# Nanobody design against a Macrococcus PepSY domain-containing protein

The target is a PepSY domain-containing protein from Macrococcus: MKLKSIIAGTTLILIAGYFFSLRYQLKNPAKVLAEIKQQYTDVEGGYIDYTPENYKKLGLETTIYRGGVITTTSEYDFIADAYSGELIDTTEITTV

The starting nanobody, numbered sequentially along its chain: QVQLQESGGGLVQAGGSLRLSCAASGNTDSIFRMGWYRQAPGKEREFVASINRGGSTNYADSVKGRFTISRDNAKNTVYLQMNSLKPEDTAVYYCAVRVITFGDGFKRENYWGQGTQVTVSS

Modelled complex:
């Protein structure tokens, strides 16, 4: 068995394992939305974009989900860390 | 669809008062926020005031203490009471509404009125 064939096969396995582990690092967007909604009172609804985005701002580089929460009185937009599900930013929408 | 009809604009002396009204019609069940914007000649449209379904209000700094927004949910009508008017308040005033619906997926839609002229003479 030639050294080049062993190195190539090992490299493909490591690359496949790396991409597989990346898929398990992101939290389910539906679960992220459910957890974020618990941080508000009187929630009437919310949404989350299932498409994760790269986010790079002021030394923070991560993957995010975008979404929103609607309460009986207020409208919010948010961004959440797709790995941890924690809020990175939230903005109350007070205009049309 | 939502249709908006503004009224109450006109000519007034500085220091005077006007009351604007905006009646919403059509599919009004999901109106979440109603508000007023204004645009003076040569300027960008600017926020004046808003009121959410639950009564929470927001005002631009330039109108705080002089203008009061209110709404009648039964009539789907928003009001802007404008007191102590200044020549700088001269603009076309636009009613706007934000509709939020959850039925057929989440939607956020904005509707605008045609505008009403307010002119404040010195």
């Amino acid at each position: 068995m030639k050294l080049k064939s062993i190195i190539a096969g090992t490299t493909l396995i490591l690359i496949a394992g790396y991409f597989f582990s990346l898929r398990y690092q992101l939290k389910n967007p539906a679960k992220v939305l459910a957890e974020i909604k618990q941080q508000y009172t009187d929630v009437e609804g919310g949404y989350i974009d299932y498409t994760p985005e790269n986010y790079k701002k002021l030394g923070l580089e991560t993957t995010i989900y975008r979404g929103g929460v609607i309460t009986t009185t207020s409208e919010y937009d948010f961004i959440a860390d797709a790995y941890s599900g924690e809020l990175i930013d939230t903005t109350e929408i007070t205009t049309v | 669809q939502v249709q908006l009809q503004e009224s109450g604009g006109g000519l007034v002396q500085a220091g005077g008062s006007l009351r604007l009204s905006c009646a919403a019609s059509g599919n009004t069940d999901s109106i979440f926020r109603m508000g007023w914007y204004r645009q003076a000649p040569g300027k960008e449209r600017e926020f004046v005031a808003s009121i959410n379904r639950g009564g929470s209000t927001n005002y631009a700094d330039s109108v705080k203490g002089r203008f009061t927004i209110s709404r009648d949910n039964a009539k789907n009508t928003v009001y802007l009471q404008m007191n102590s008017l200044k020549p700088e308040d001269t603009a076309v005033y636009y009613c706007a509404v934000r509709v939020i619906t959850f039925g057929d997926g989440f939607k956020r839609e904005n509707y605008w009125g045609q505008g009403t002229q307010v002119t404040v003479s010195s």

All structures here are models, and every effect on binding is a computed estimate that has not been tested by experiment.

1. F32R with I100P gives a predicted loss against the starting design. In CDR1, Phe32 lies against the target's Ile70, Thr73, Ser74 and Glu75. Arginine gives up Glu75 but adds a salt bridge to target Glu44 and a hydrogen bond to the Thr71 backbone, while Pro100 keeps the isoleucine's partners. The binder's Arg33 also trades its Glu75 salt bridge for one with Glu92, so rearrangement next door may offset the new bonds.

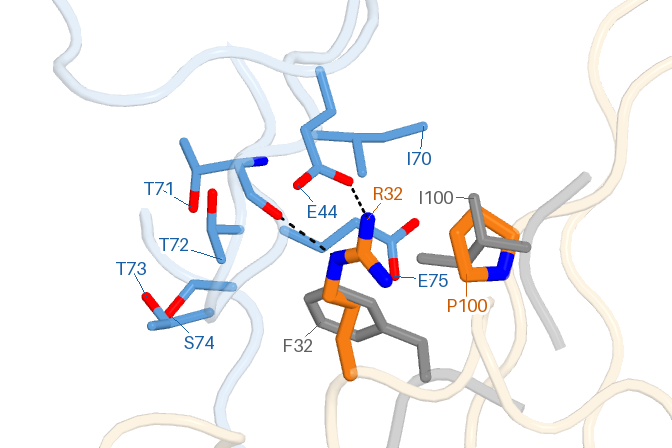
F32R and I100P near target Glu44, Ile70, Thr71 and Glu75, with old side chains gray, new ones orange and target residues blue. Here and below, any dashes link polar atoms that lie close in one sampled model; the description keeps to bonds found in a majority of the models.

2. F32N with R33Y is computed to be strongly unfavorable. The pair removes both the Phe32 ring and Arg33, which pairs with target Glu75 and hydrogen-bonds to the backbone of Ile93 and Thr95. The candidate has no reliable placement, so its new contacts are unknown.

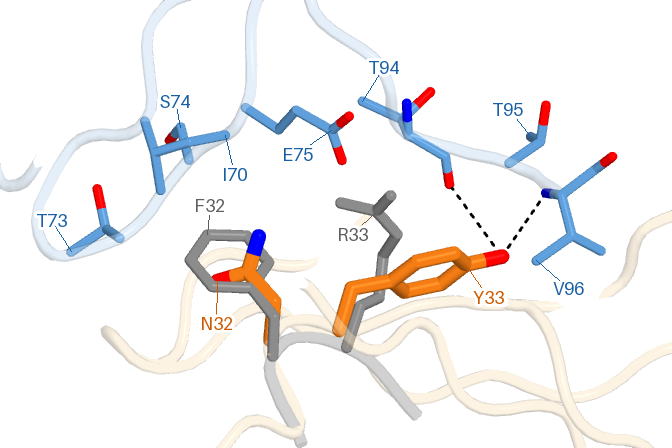
F32N and R33Y with target Ile70, Glu75, Thr94 and Thr95.

3. A large predicted loss follows I100L with R108I. In CDR3, Ile100 rests on target Ile70 and Glu75, while Arg108 hydrogen-bonds to Tyr47 and pairs with Glu75 and Asp77. Removing a positive charge beside two carboxylates is plausibly costly, though the modelled complex is too uncertain to confirm it.

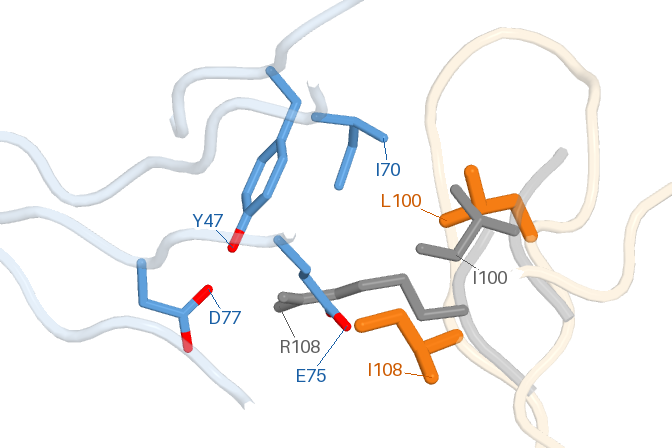
I100L and R108I, laid onto the earlier design's pose, with target Tyr47, Ile70, Glu75 and Asp77.

4. R33S with G54L also produces a large predicted loss. Serine cannot span the distance to the arginine's partners and only grazes target Val96, which also loses contact with the binder's Asn110. Leu54 covers target Thr73 more fully than glycine does, but apparently cannot compensate.

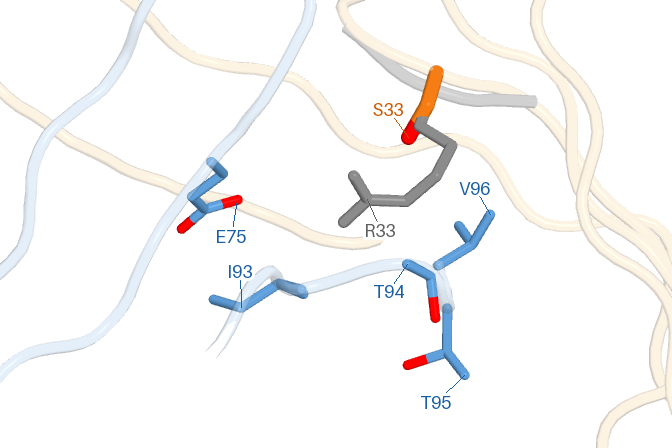
R33S beside target Glu75 and Ile93 through Val96.

5. R98Y with F106Y is computed to be highly unfavorable. The binder's Arg98 forms a salt bridge with target Glu75, and Phe106 lies on target Tyr47 and Ile70. No dependable pose emerges, and either the missing charge or the added hydroxyl at 106 could be responsible.

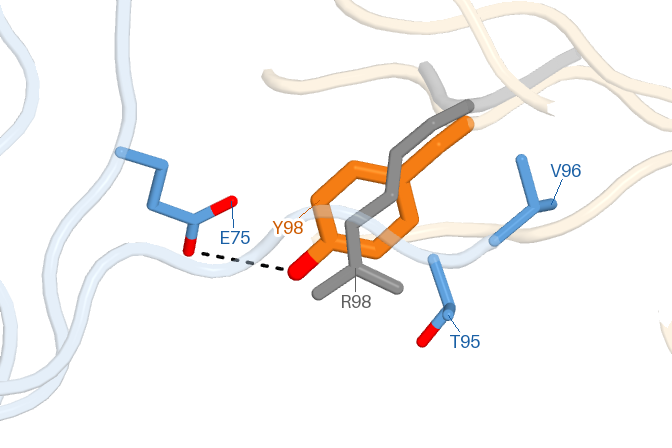
R98Y with target Glu75, Thr95 and Val96.

6. Combining F102N and F106W leads to a predicted loss. Phe102 covers target Glu44, Gly45 and Ile70, whereas asparagine holds no lasting contact. Trp106 keeps target Tyr47 and Ile70, spreads onto Gly45 and Gly46, and hydrogen-bonds to the Gly46 backbone. The packing lost at 102 may outweigh these additions.

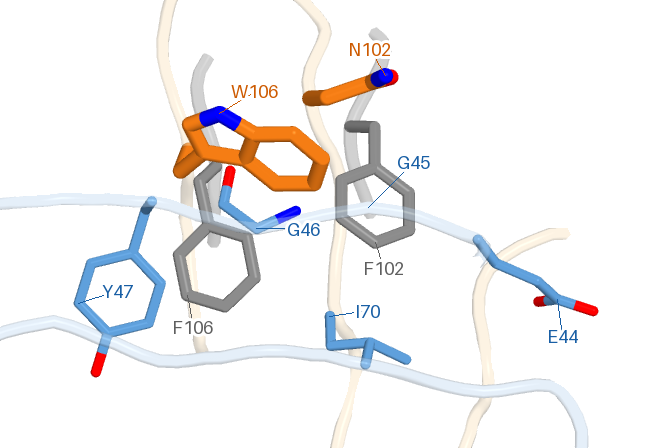
F102N and F106W against target Glu44 through Tyr47 and Ile70.

7. F32R with N110D brings a large predicted loss. Arg32 again reaches target Glu44 and the Thr71 backbone, this time with none of the phenylalanine's packing. Asp110 still touches target Val96, but the binder's Arg108 loses its salt bridge to Asp77. Poorer packing and an extra carboxylate near an acidic surface could both contribute.

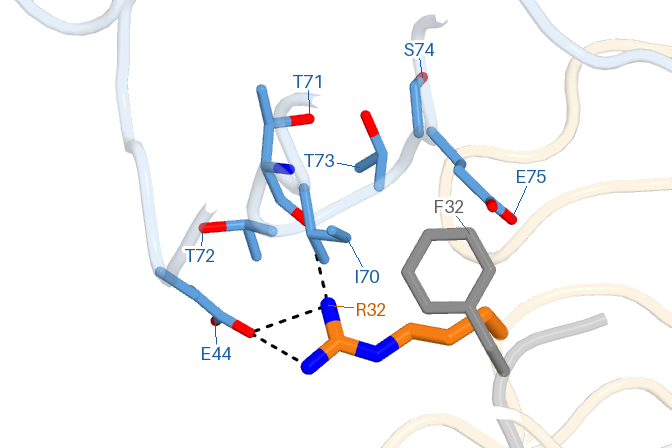
F32R with target Glu44 and Ile70 through Glu75.

8. R33L with R53K yields a predicted gain, and this candidate replaces the starting design as the running best. Leu33 keeps contact with target Thr94 and Thr95 without the arginine's polar bonds. At 53, a salt bridge to target Glu44 gives way to packing on Thr73 and a backbone-to-backbone hydrogen bond with it. The binder's Asn52 switches from the Thr73 backbone to Ser74 and Glu92. Although Arg108 also loses its pairing with target Glu75, a better-seated CDR2 seems to more than repay the lost salt bridges. Neither change can be credited alone.

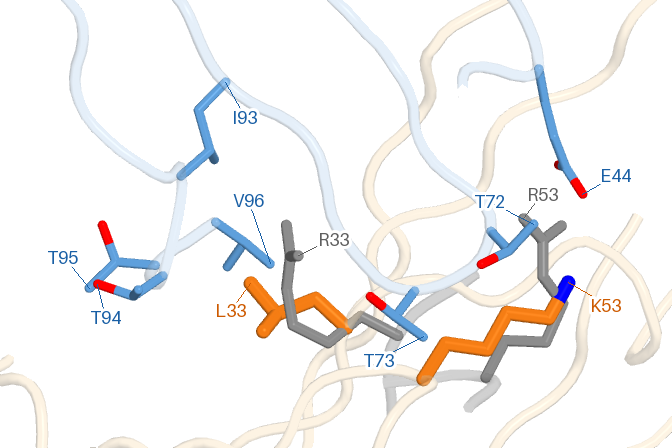
R33L and R53K with target Glu44, Thr73, Thr94 and Thr95.

9. Against the new running best, N52G with I100R is computed to be strongly unfavorable. Glycine cannot make Asn52's hydrogen bonds to target Ser74 and Glu92, and arginine puts a long, charged chain where Ile100 meets target Ile70. Either could hurt, but the candidate cannot be placed with confidence.

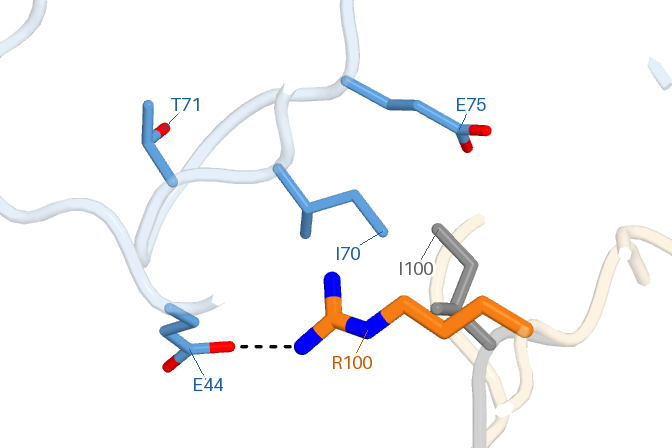
I100R near target Glu44, Ile70 and Glu75.

10. L33V with I100F results in a large predicted loss. The shorter valine may not reach target Thr94 and Thr95 as leucine does, and phenylalanine may crowd Ile100's site on Ile70 and Glu75. Without a trustworthy pose, both ideas remain conjecture.

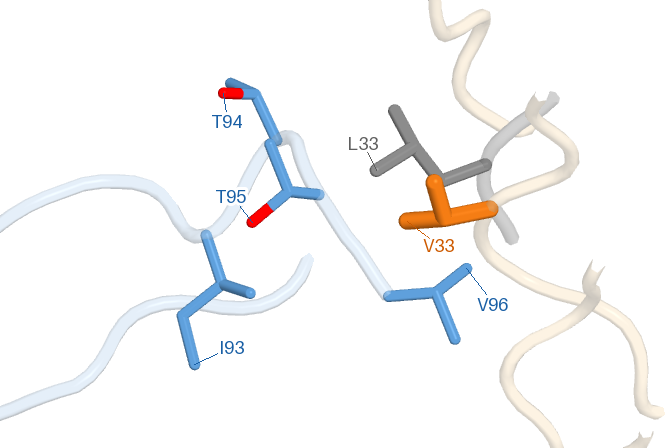
L33V beside target Ile93 through Val96.

11. For G54N with R108N, the predicted loss is again large. Arg108 lies along target Tyr47 and hydrogen-bonds to it, whereas asparagine merely brushes Glu75. Asn54 makes fuller contact with target Thr73 than glycine does, but the binder's Lys53 loses its backbone bond there. Both loops may therefore be paying a price.

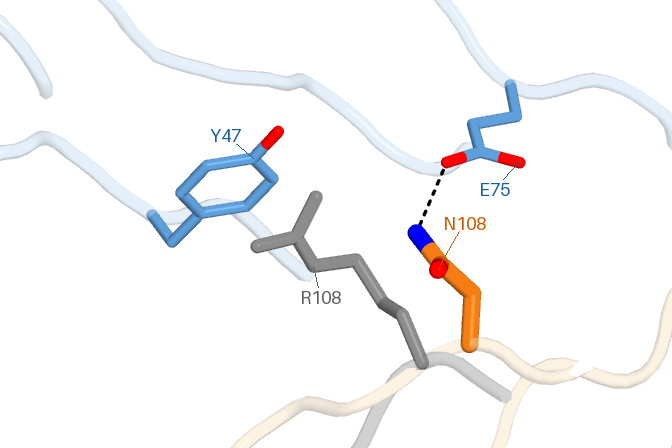
R108N with target Tyr47 and Glu75.

12. N58L with R108M is computed to be unfavorable. Leu58 touches target Thr94 just as asparagine does, and Met108 stays on target Tyr47 but loses the hydrogen bond. The binder's Phe106 gains contact with Gly45 and Gly46, yet the result suggests that nonpolar packing does not replace the arginine's charged, hydrogen-bonding tip.

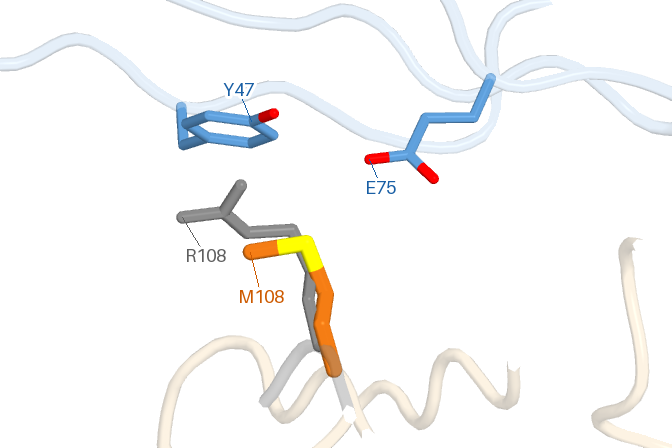
R108M with target Tyr47 and Glu75.

13. R98Y with I100V gives a large predicted loss. Tyrosine removes the charge that pairs with target Glu75, and valine trims the side chain resting on Ile70 and Glu75. Both candidates carrying R98Y lack a reliable pose, which casts suspicion on that change without isolating it.

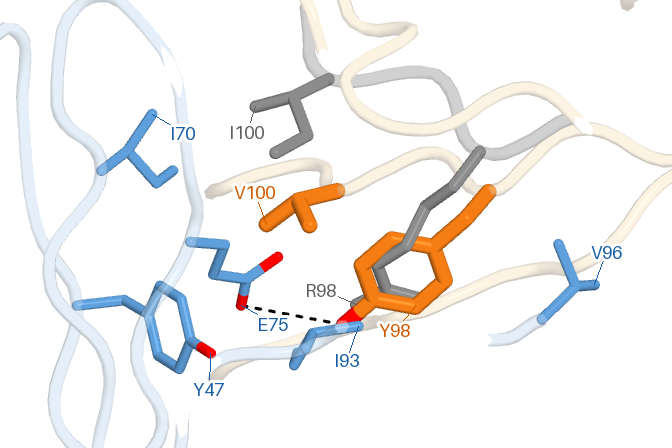
R98Y and I100V near target Ile70, Glu75 and Ile93.

14. N52L with F106W is computed to be very unfavorable. Leu52 still touches target Ser74 and Glu92 but cannot hydrogen-bond to them, and the binder's Lys53 loses its backbone bond to Thr73. In CDR3, Trp106 adds target Gly46 and Arg108 pairs with Glu75 and Asp77, while Phe102 leaves Glu44. The broken CDR2 bonds are a likely cause, though tryptophan may share the blame.

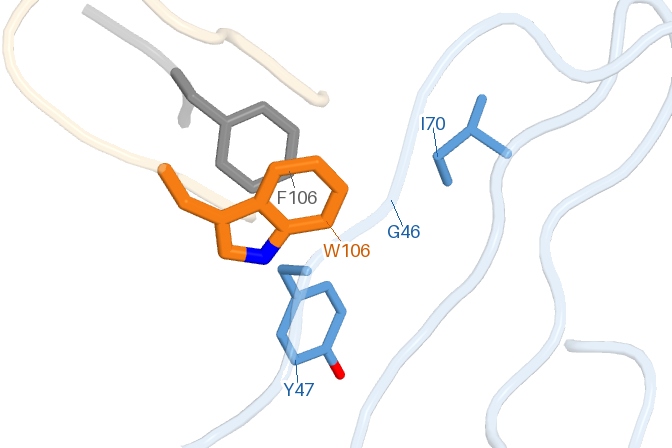
F106W against target Gly46, Tyr47 and Ile70.

15. G54L with N58P comes out as a predicted loss. Pro58 retains contact with target Thr94, and Leu54 settles on Thr73, which glycine hardly reaches. However, the binder's Asn52 loses its bond to Ser74, and Lys53 its bond to Thr73. As in candidate 11, a side chain at 54 may displace the loop, although proline could do so too.

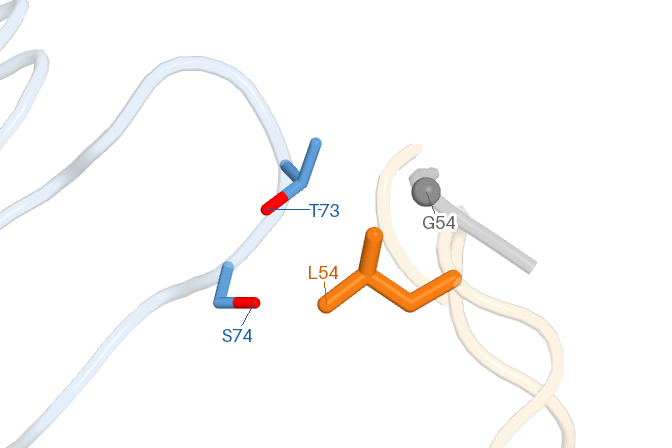
G54L beside target Thr73 and Ser74.

16. N52D with F106S leaves predicted binding essentially unchanged, and the running best stays. The nanobody, however, adopts a different pose. Asp52 leaves target Ser74 and Glu92 and only skims the target's Leu33, Lys37 and Gly46, while Ser106 exchanges Tyr47 and Ile70 for a glancing contact with Arg66. These sparse contacts do not explain the result or show that the original pose tolerates either change.

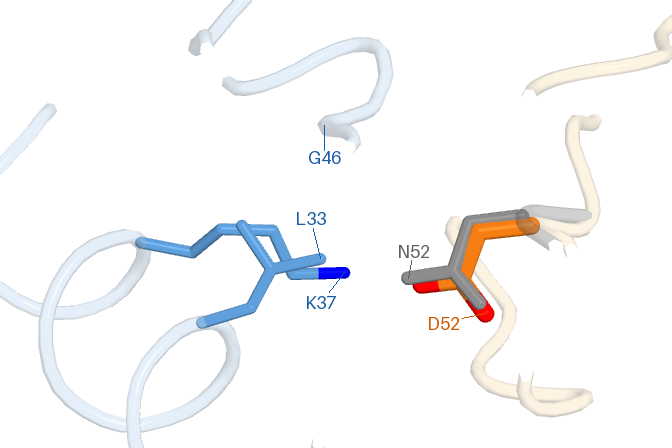
N52D, with the old binder laid onto the new pose, near target Leu33, Lys37 and Gly46.

17. F32W with F102L is computed to be favorable, and both changes are kept. Trp32 holds the phenylalanine's contacts with target Ile70 and Ser74, gives up Thr73 and hydrogen-bonds to the Thr71 backbone. Arginine also makes that bond in candidates 1 and 7, so the advantage may lie in combining it with an aromatic ring. Leu102 releases target Gly45 but, unlike asparagine, stays on Glu44 and Ile70. The two contributions cannot be separated.

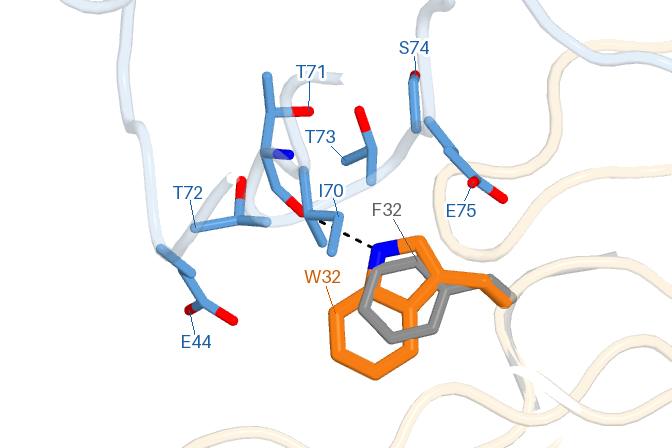
F32W with target Ile70, Thr71, Thr73 and Ser74.

The best design overall is candidate 17, which carries F32W, R33L, R53K and F102L and shows a large predicted gain over the start: QVQLQESGGGLVQAGGSLRLSCAASGNTDSIWLMGWYRQAPGKEREFVASINKGGSTNYADSVKGRFTISRDNAKNTVYLQMNSLKPEDTAVYYCAVRVITLGDGFKRENYWGQGTQVTVSS

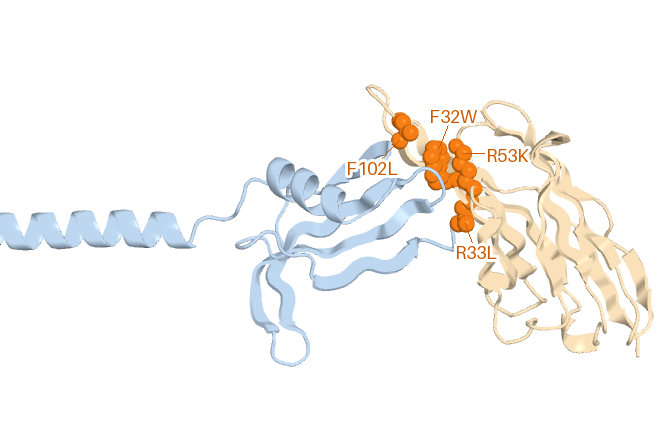
The whole final complex, with the target pale blue, the binder pale orange and the side chains that differ from the start as orange spheres.

The predictions favor a binder that surrounds target Ile70 with nonpolar side chains: Trp32, Ile100, Leu102 and Phe106, with the tryptophan also bonding to the target backbone. Along the target's C-terminal tail, leucine suits binder position 33, lying on Thr94 and Thr95. The binder's Tyr37, Phe47, Ser50, Ala96 and Trp112 also hold this tail, though no candidate varies them.

In CDR2, the favored arrangement is Asn52 bonded to target Ser74 and Glu92, the Lys53 backbone paired with Thr73, and glycine at 54. In CDR3, it is arginine at 98 for target Glu75 and at 108 for Tyr47.

Because every change comes in a pair, what to avoid is inferred: arginine at 32, a very short side chain at 33, added bulk at 54, a small polar residue at 102, and replacements for Arg98, Ile100 or Arg108. Although this surface is acidic, extra salt bridges do not ensure a predicted gain, and the models tend to prefer close packing with the CDR2 hydrogen bonds intact.